A tryptophan in a loop of the target, a GCN5 family acetyltransferase from Actinomycetes, marked the binding site, together with an aspartate-rich stretch and several strands. The binder was a 65-residue, three-helix miniprotein. All structures and binding effects described here were computed, not measured.

Target sequence: MLPSVRRVTERDVPLVIRLHHAALAAAGAHAGPGPWDDDLEDVAGAYLDAGGEFLVATAGPVVVGMGALRPVDAVTAEVKRMRVLPRWQGRGVGRAIGEALLLRARQLGFGRLVLDTTAQQKAAAGLYTSLGFERTGAAVVAGLPSVLFAREITPAQP

Starting binder: MTNREKRLERGETKLDEYAKNKAKKVIKFAKEKGLTIEEVLGKGFSKFEAEKVLKEVKKYLKENQ

A model of the two together, with the target as the first chain:
Amino acid sequence: MLPSVRRVTERDVPLVIRLHHAALAAAGAHAGPGPWDDDLEDVAGAYLDAGGEFLVATAGPVVVGMGALRPVDAVTAEVKRMRVLPRWQGRGVGRAIGEALLLRARQLGFGRLVLDTTAQQKAAAGLYTSLGFERTGAAVVAGLPSVLFAREITPAQP
Amino acid sequence: MTNREKRLERGETKLDEYAKNKAKKVIKFAKEKGLTIEEVLGKGFSKFEAEKVLKEVKKYLKENQ
Repeated sequence: MLPSVRRVTERDVPLVIRLHHAALAAAGAHAGPGPWDDDLEDVAGAYLDAGGEFLVATAGPVVVGMGALRPVDAVTAEVKRMRVLPRWQGRGVGRAIGEALLLRARQLGFGRLVLDTTAQQKAAAGLYTSLGFERTGAAVVAGLPSVLFAREITPAQP
Repeated sequence: MTNREKRLERGETKLDEYAKNKAKKVIKFAKEKGLTIEEVLGKGFSKFEAEKVLKEVKKYLKENQ
């Protein structure tokens, strides 16, 4: 059974934070406490009010996945915060969220989606390829290699 | 002004405010941990976010020296 995908609510925020840390810890990718996670404490401000989107996937009372859009500029949005609980991985949850984000990006008027991943997150690359993203390059940020992805989309009519 | 144009303008303002606040937190964290700004930005920020925040860090440091 595939979880339901919907917009985040304030009541979800503690569960979103737990999911974020659990998924990163399980993948050995957690950077520890720091300012890089502050967006999760103010999801409305960081995403919804900024013209983006933040979605959760739920199975009953449990938040099992998440994903978000953050505007880069008027035509481009970044896909961020793609996480799925370890026990729910490999079951189509990430794809369901990604497809919902693609629809939301079109509805919000974006023509292009971008993202980066670190080499430590190799499973995520397969997901993005399956969603129609293409690798567009690589970068090094503070000595860490990142892989860049992008997808062109057709925005909803103005 | 269309609804889309209004949304984009509000979104740009919110993103600017967010990046400015994040820059202050990055500066504080880097100082507390003995890290460079670039090291902090590489730990958990996407490339796209890191570039935007770095611009605001440089602006803040110039204005506050």

Each candidate was compared with the parent sequence, the best design up to that point. Mutated residues belong to the binder, and their contact partners to the target.

Candidate 1 carried Leu41Tyr/Gly44Tyr, in helix 2 and the following loop, where the original residues grazed Val141 and Trp36, respectively. As modeled, the pair appeared to impair binding. No reliable complex emerged, perhaps because two added rings could not be accommodated.

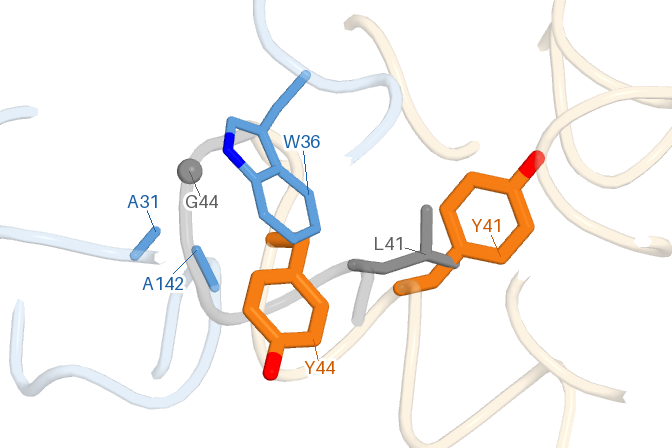
Leu41Tyr/Gly44Tyr, with old side chains gray, new ones orange, and target Ala31, Trp36 and Ala142 blue. The close-ups each come from a single predicted structure, whose polar contacts are dashed; a bond that most other predictions lack is treated as absent in the text.

Lys14Ile/Lys47His changed a helix 1 lysine lying against Asp49 and Ala50, and a helix 3 lysine that touched Ala139 and Leu148 and hydrogen-bonded through its backbone to Asp116. Bearing these mutations, the binder was predicted to bind more strongly and became the parent sequence. All those contacts persisted, and His47 also packed against Asp116. Better packing at either position may have helped.

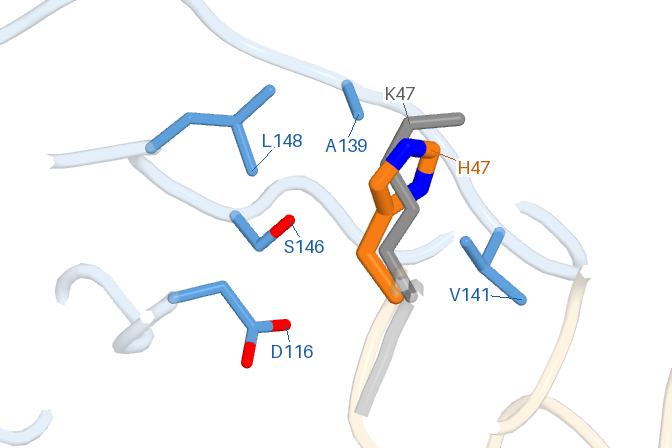
Lys47His beside target Asp116, Ala139 and Leu148.

Arg7Lys/Val40Ala altered a helix 1 arginine hydrogen-bonded to the Leu108 backbone and a helix 2 valine resting on Trp36. Predicted target engagement was reduced. The binder could not be placed with confidence, so the contacts offered no explanation.

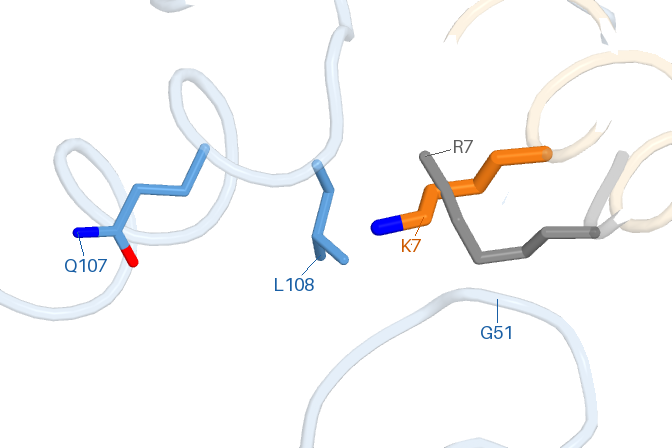
Arg7Lys near target Gly51, Gln107 and Leu108.

In Gly11Trp/Phe45Arg/Lys52Glu, Gly11 had brushed Asp49 and Ala50, loop residue Phe45 had covered Pro35 and Trp36, and Lys52 had lacked a steady partner. Computed affinity was lower. Trp11 made broad contacts, including Pro71 and Phe110, and Glu52 paired with Arg70, but Arg45 left Trp36 and binder Arg4 lost its hydrogen bonds to the target backbone. These losses plausibly outweighed the gains.

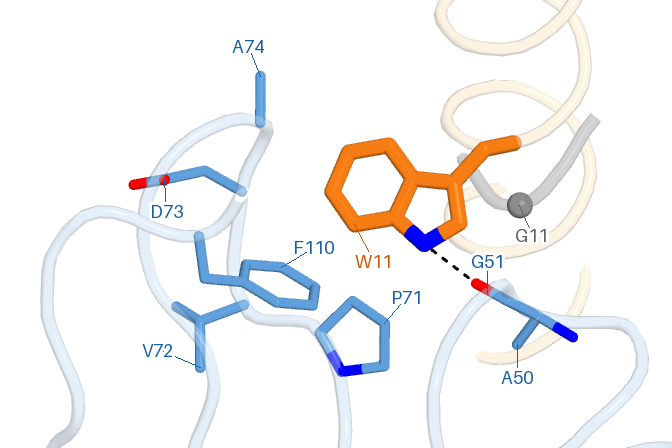
Gly11Trp among target Ala50, Pro71, Ala74 and Phe110.

Arg10Lys/Tyr18Phe/Lys25Val lay along helix 1, where Arg10 had grazed Asp49, Tyr18 had touched Ala46 and hydrogen-bonded to the Asp39 backbone, and Lys25 had paired with Asp38. The mutations yielded a binder predicted to match the parent sequence, which was retained. Lys10 had no steady partner, Phe18 met Arg70, and Val25 gave up the salt bridge, suggesting that these polar contacts were replaceable.

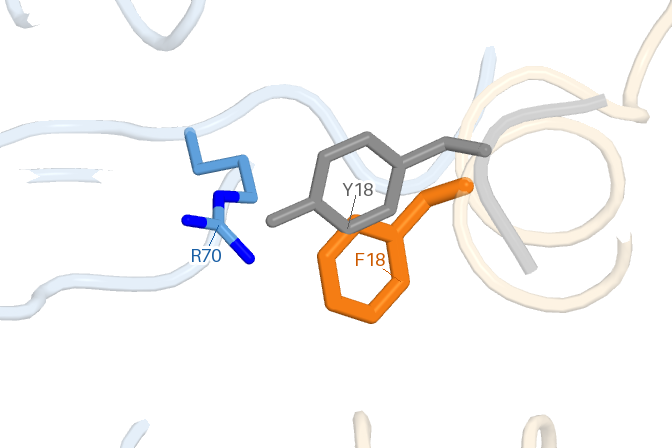
Tyr18Phe beside target Arg70, with the old binder superimposed on the new pose.

Gly11Phe/Tyr18Gln replaced the glycine near Ala50 and the tyrosine on Asp39 and Ala46. In the model, the pair appeared to leave binding unaffected, and it was not kept. Phe11 covered Ala50 and Gly51, and Gln18 hydrogen-bonded to Gly45 and Arg70. Binder Leu15 lost Ala50 and Arg70, possibly cancelling those gains.

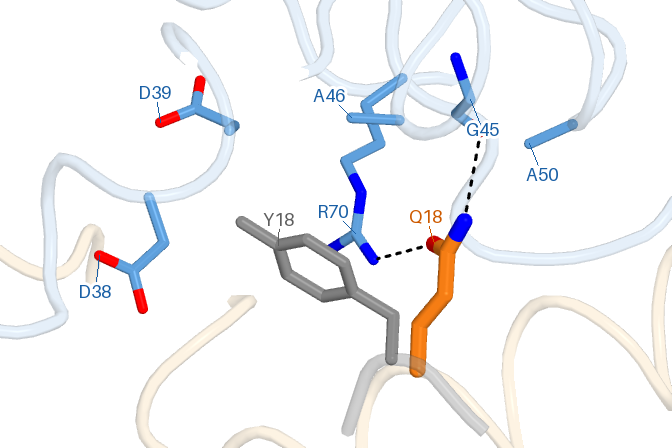
Tyr18Gln near target Asp39, Gly45 and Arg70.

Val40Leu/Gly44Ala enlarged two residues at Trp36, one packed against it and one barely in reach. With these mutations, the binder was expected to bind less strongly. No dependable pose was found; space beside the indole may have been limited.

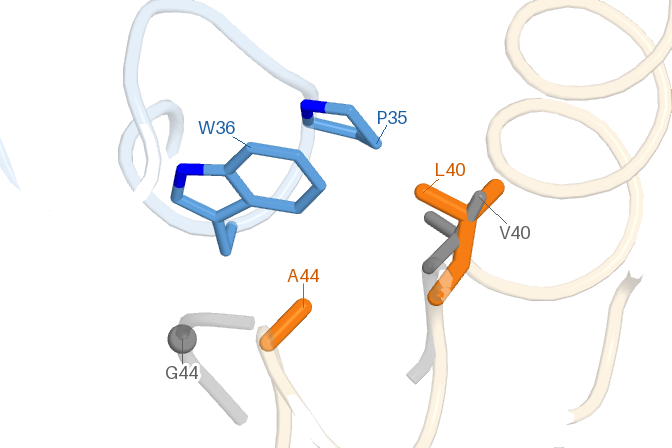
Val40Leu/Gly44Ala beside target Pro35 and Trp36.

In Tyr18Arg/Lys22Gln/Phe29Tyr, all in helix 1, Tyr18 and Lys22 had hydrogen-bonded to the backbones of Asp39 and Pro35, and Phe29 had lain across Gly34, Pro35 and Trp36. Predicted engagement was greatly improved, and this candidate became the parent sequence. Arg18 formed a salt bridge with Asp42 while still touching Ala46, Gln22 made only glancing contacts, and Tyr29 preserved the ring packing. A cation facing the acidic stretch was a likely contributor, although no candidate isolated it.

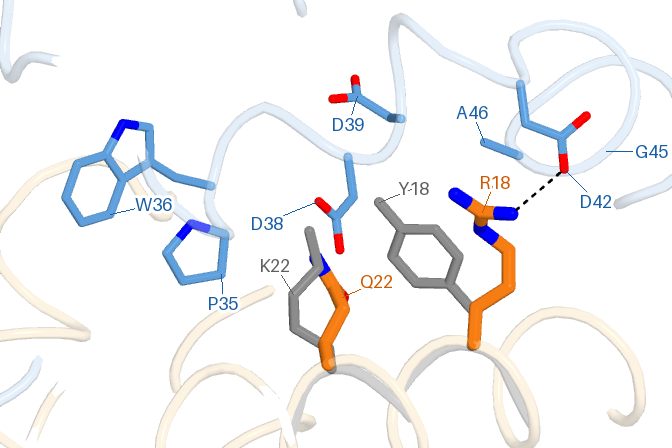
Tyr18Arg/Lys22Gln facing target Pro35, Asp38, Asp39 and Asp42.

Phe48Leu/Glu49Leu changed helix 3, where Phe48 had rested on Glu78, Val114 and Leu115, and Glu49 had touched Arg70 and paired with Lys80. This variant's computed affinity was far lower. The binder shifted, Leu48 met Val72, and Leu49 disengaged. Removing the acid from two basic target residues was probably costly.

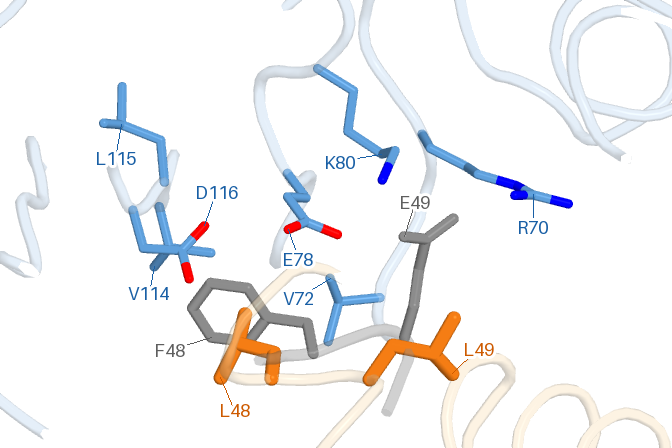
Phe48Leu/Glu49Leu near target Val72, Glu78, Lys80 and Val114.

Leu15Phe/Glu38Ala/Glu49Arg replaced the helix 1 leucine on Ala50, Arg70 and Pro71, a helix 2 glutamate on Ala142, and the partner of Lys80. Together they yielded a much looser predicted binder. Phe15 moved to Pro71 and Val72, Ala38 lost contact, and Arg49 sat beside target Arg70, where like charges presumably repelled.

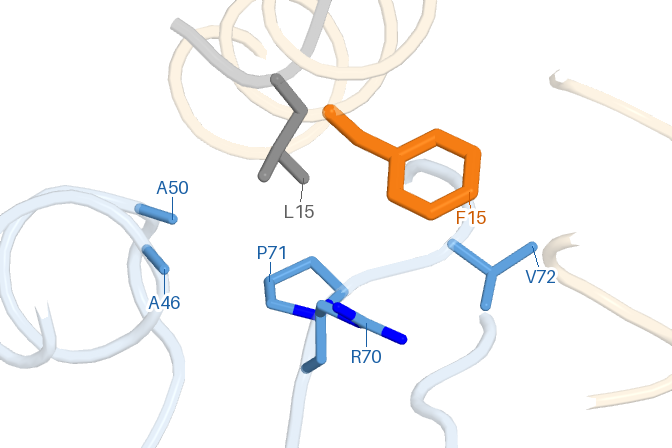
Leu15Phe beside target Ala50, Arg70, Pro71 and Val72.

In Ile14Thr/Phe45Tyr/Phe48Ile, Ile14 had touched Asp49 and Ala50, Phe45 the tryptophan loop, and Phe48 the strands around Val114. When modeled, the combination appeared to weaken binding. The new residues lost Asp49, Pro35 and Leu115, respectively, suggesting thinner packing overall.

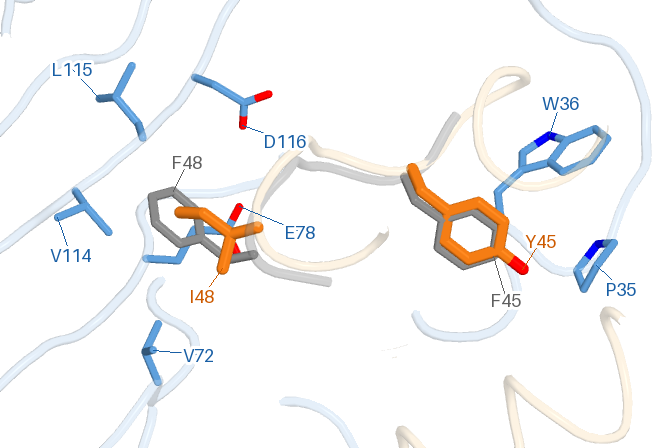
Phe45Tyr/Phe48Ile near target Trp36, Glu78, Val114 and Leu115.

Ile14Arg/Glu38Val/Ser46Lys altered the isoleucine on Asp49 and Ala50, the glutamate on Ala142, and a loop serine hydrogen-bonded to Glu78. So mutated, the binder was predicted to bind far less strongly. Arg14 kept only Asp49, Val38 stayed on Ala142, and Lys46 exchanged Glu78 for the Asp116 backbone. Neither new cation formed a salt bridge, perhaps leaving the lost contacts uncompensated.

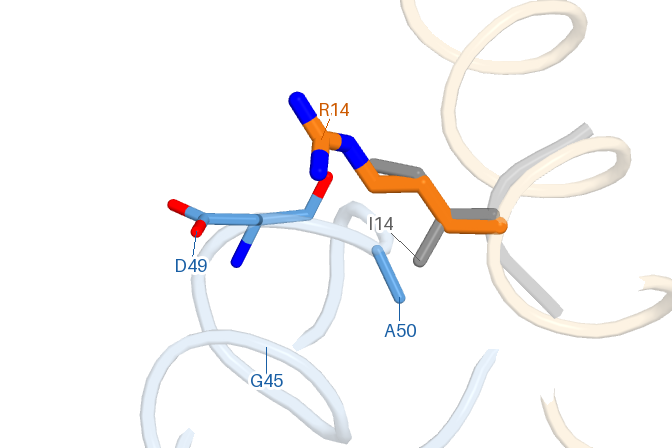
Ile14Arg near target Gly45, Asp49 and Ala50.

Leu15Phe/Lys25Tyr replaced the leucine on Ala50, Arg70 and Pro71 and the lysine paired with Asp38. Modeled engagement was sharply reduced. Phe15 touched Arg70 and Val72, Tyr25 turned to Gly34 and Pro35, and binder Arg4 lost hydrogen bonds. Because candidate 5 had tolerated losing the Lys25 salt bridge, poor fit of the larger rings seemed the likelier cause.

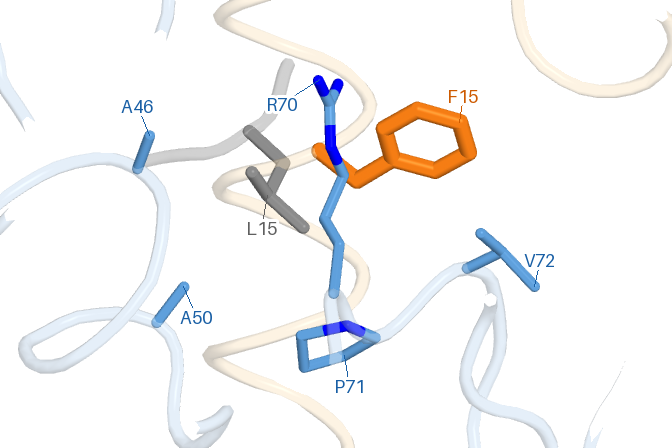
Leu15Phe among target Ala46, Ala50, Arg70 and Val72.

Tyr29Thr/Phe48Leu removed one ring from the tryptophan loop and another from Glu78, Val114 and Leu115. Computed affinity was similar, and the parent sequence stood. Thr29 retained only Pro35 and Leu48 only Glu78, so the contacts did not explain the tolerance. The result did point toward Glu49Leu as the main liability in Phe48Leu/Glu49Leu.

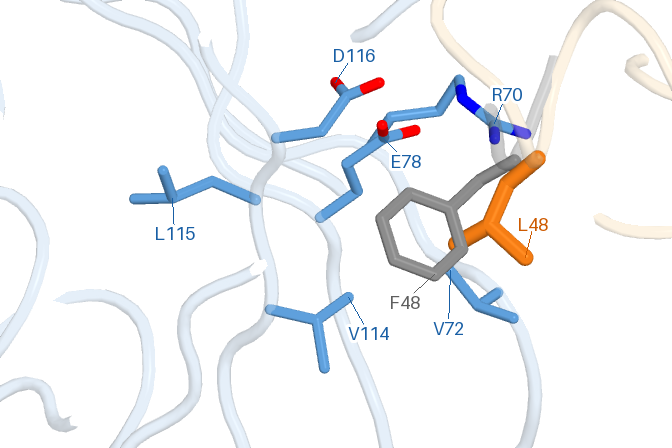
Phe48Leu beside target Glu78, Val114 and Leu115.

Phe45Tyr/His47Arg changed the ring on Pro35 and Trp36 and the histidine on Asp116, Ala139, Val141 and Leu148. The pair yielded a tighter predicted binder, which became the parent sequence. Tyr45 stayed on Trp36, while Arg47 kept Leu148 and the backbone hydrogen bond to Asp116. These sparser contacts did not account for the gain, and Phe45Tyr had also appeared in a candidate predicted to be weaker.

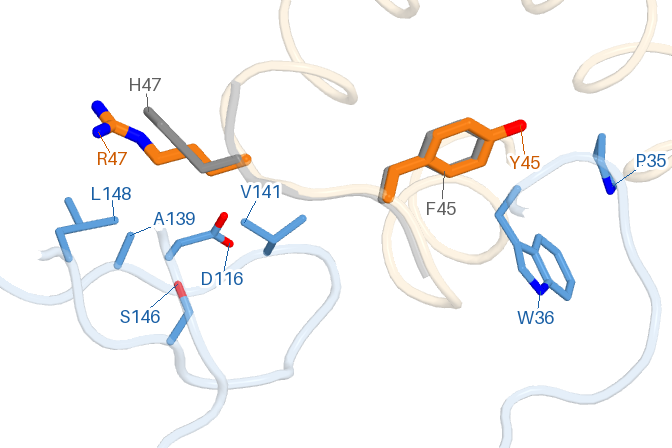
Phe45Tyr/His47Arg near target Trp36, Asp116 and Leu148.

Gly11Tyr/Val40Tyr replaced the glycine skimming Asp49 and Ala50 and the valine on Trp36. As modeled, the pair appeared to impair binding severely. Tyr11 lay on Asp49, Ala50 and Gly51, and Tyr40 on Pro35 and Trp36, but binder Tyr29 lost Trp36. Since a ring at position 11 had once been tolerated, crowding at position 40 was the more plausible cause.

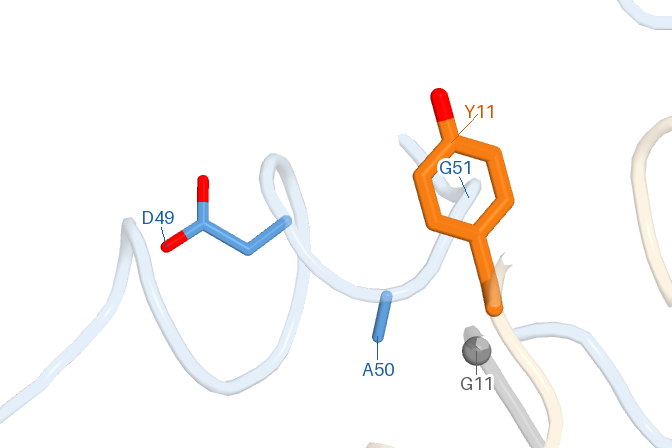
Gly11Tyr beside target Asp49, Ala50 and Gly51.

In Gln22Glu/Glu38Tyr/Gly42Val, Gln22 had hydrogen-bonded to target Asp38, and the two helix 2 residues had lightly touched the surface around Ala142. Bearing all three, the binder was expected to bind much more weakly. Tyr38 and Val42 both packed against Ala142, but Glu22 lost the hydrogen bond. Repulsion from the acidic stretch or added bulk on helix 2 could have been responsible.

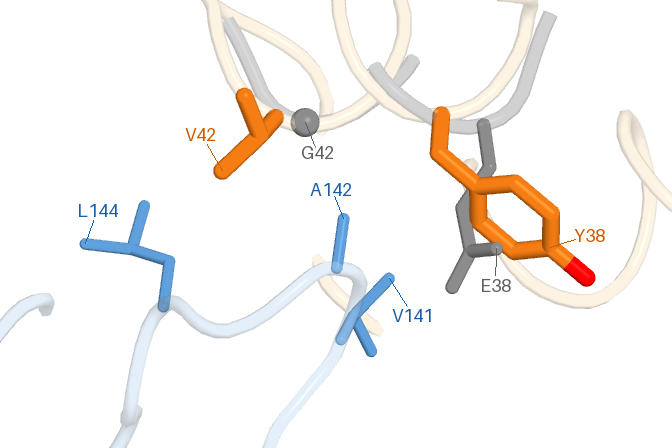
Glu38Tyr/Gly42Val facing target Val141, Ala142 and Leu144.

Leu15Ala/Val40Thr/Phe48Tyr altered hydrophobic residues seated at Pro71, Trp36 and Val114, respectively. Predicted engagement was greatly reduced. Ala15 lost steady contact and Thr40 only grazed Trp36, whereas Tyr48 kept its partners, implicating lost nonpolar packing at positions 15 and 40.

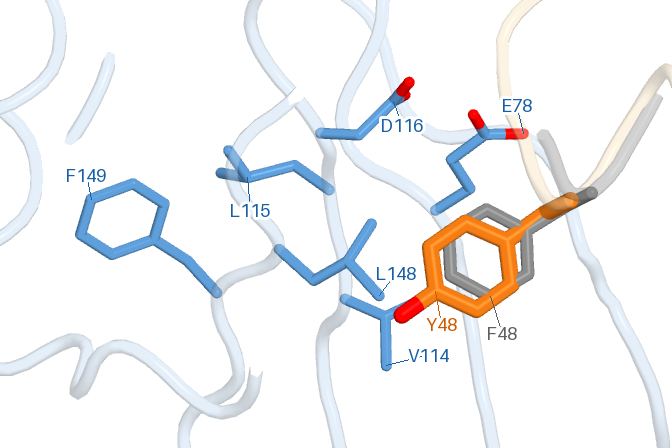
Phe48Tyr near target Glu78, Val114 and Leu115.

The best design combined Lys14Ile/Tyr18Arg/Lys22Gln/Phe29Tyr/Phe45Tyr/Lys47Arg. Its interface was modeled with confidence, and its predicted binding far exceeded that of the starting binder.

Final sequence: MTNREKRLERGETILDERAKNQAKKVIKYAKEKGLTIEEVLGKGYSRFEAEKVLKEVKKYLKENQ

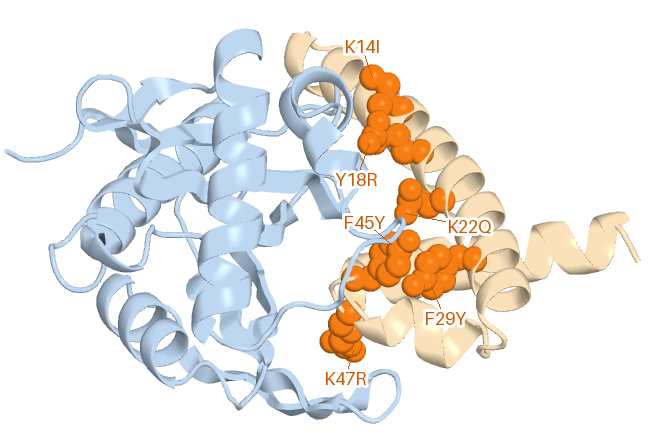
The final complex, with the target pale blue, the binder pale orange, and side chains differing from the start as orange spheres.

Overall, the predictions favored a binder that surrounded target Trp36 with a compact Val40, an aromatic residue at 45, Lys43 and a more dispensable ring at 29. Along helix 1, they favored aliphatic Ile14 and Leu15 near target Ala50, with Arg4 and Arg7 hydrogen-bonded to the target backbone. Preferred charges matched the local surface: Arg18 faced target Asp42, neutral Gln22 and the replaceable Lys25 faced Asp38, and Glu49 paired with Arg70 and Lys80. On the target strands, the favored design placed Ser46 on Glu78, the Arg47 backbone on Asp116, and Phe48 on Val114 and Leu115, although leucine was once tolerated at 48. The predictions disfavored every candidate that replaced binder Leu15, Glu38, Val40 or Glu49, or enlarged Gly42 or Gly44. Because mutations always came in combination, each of these preferences remained an inference.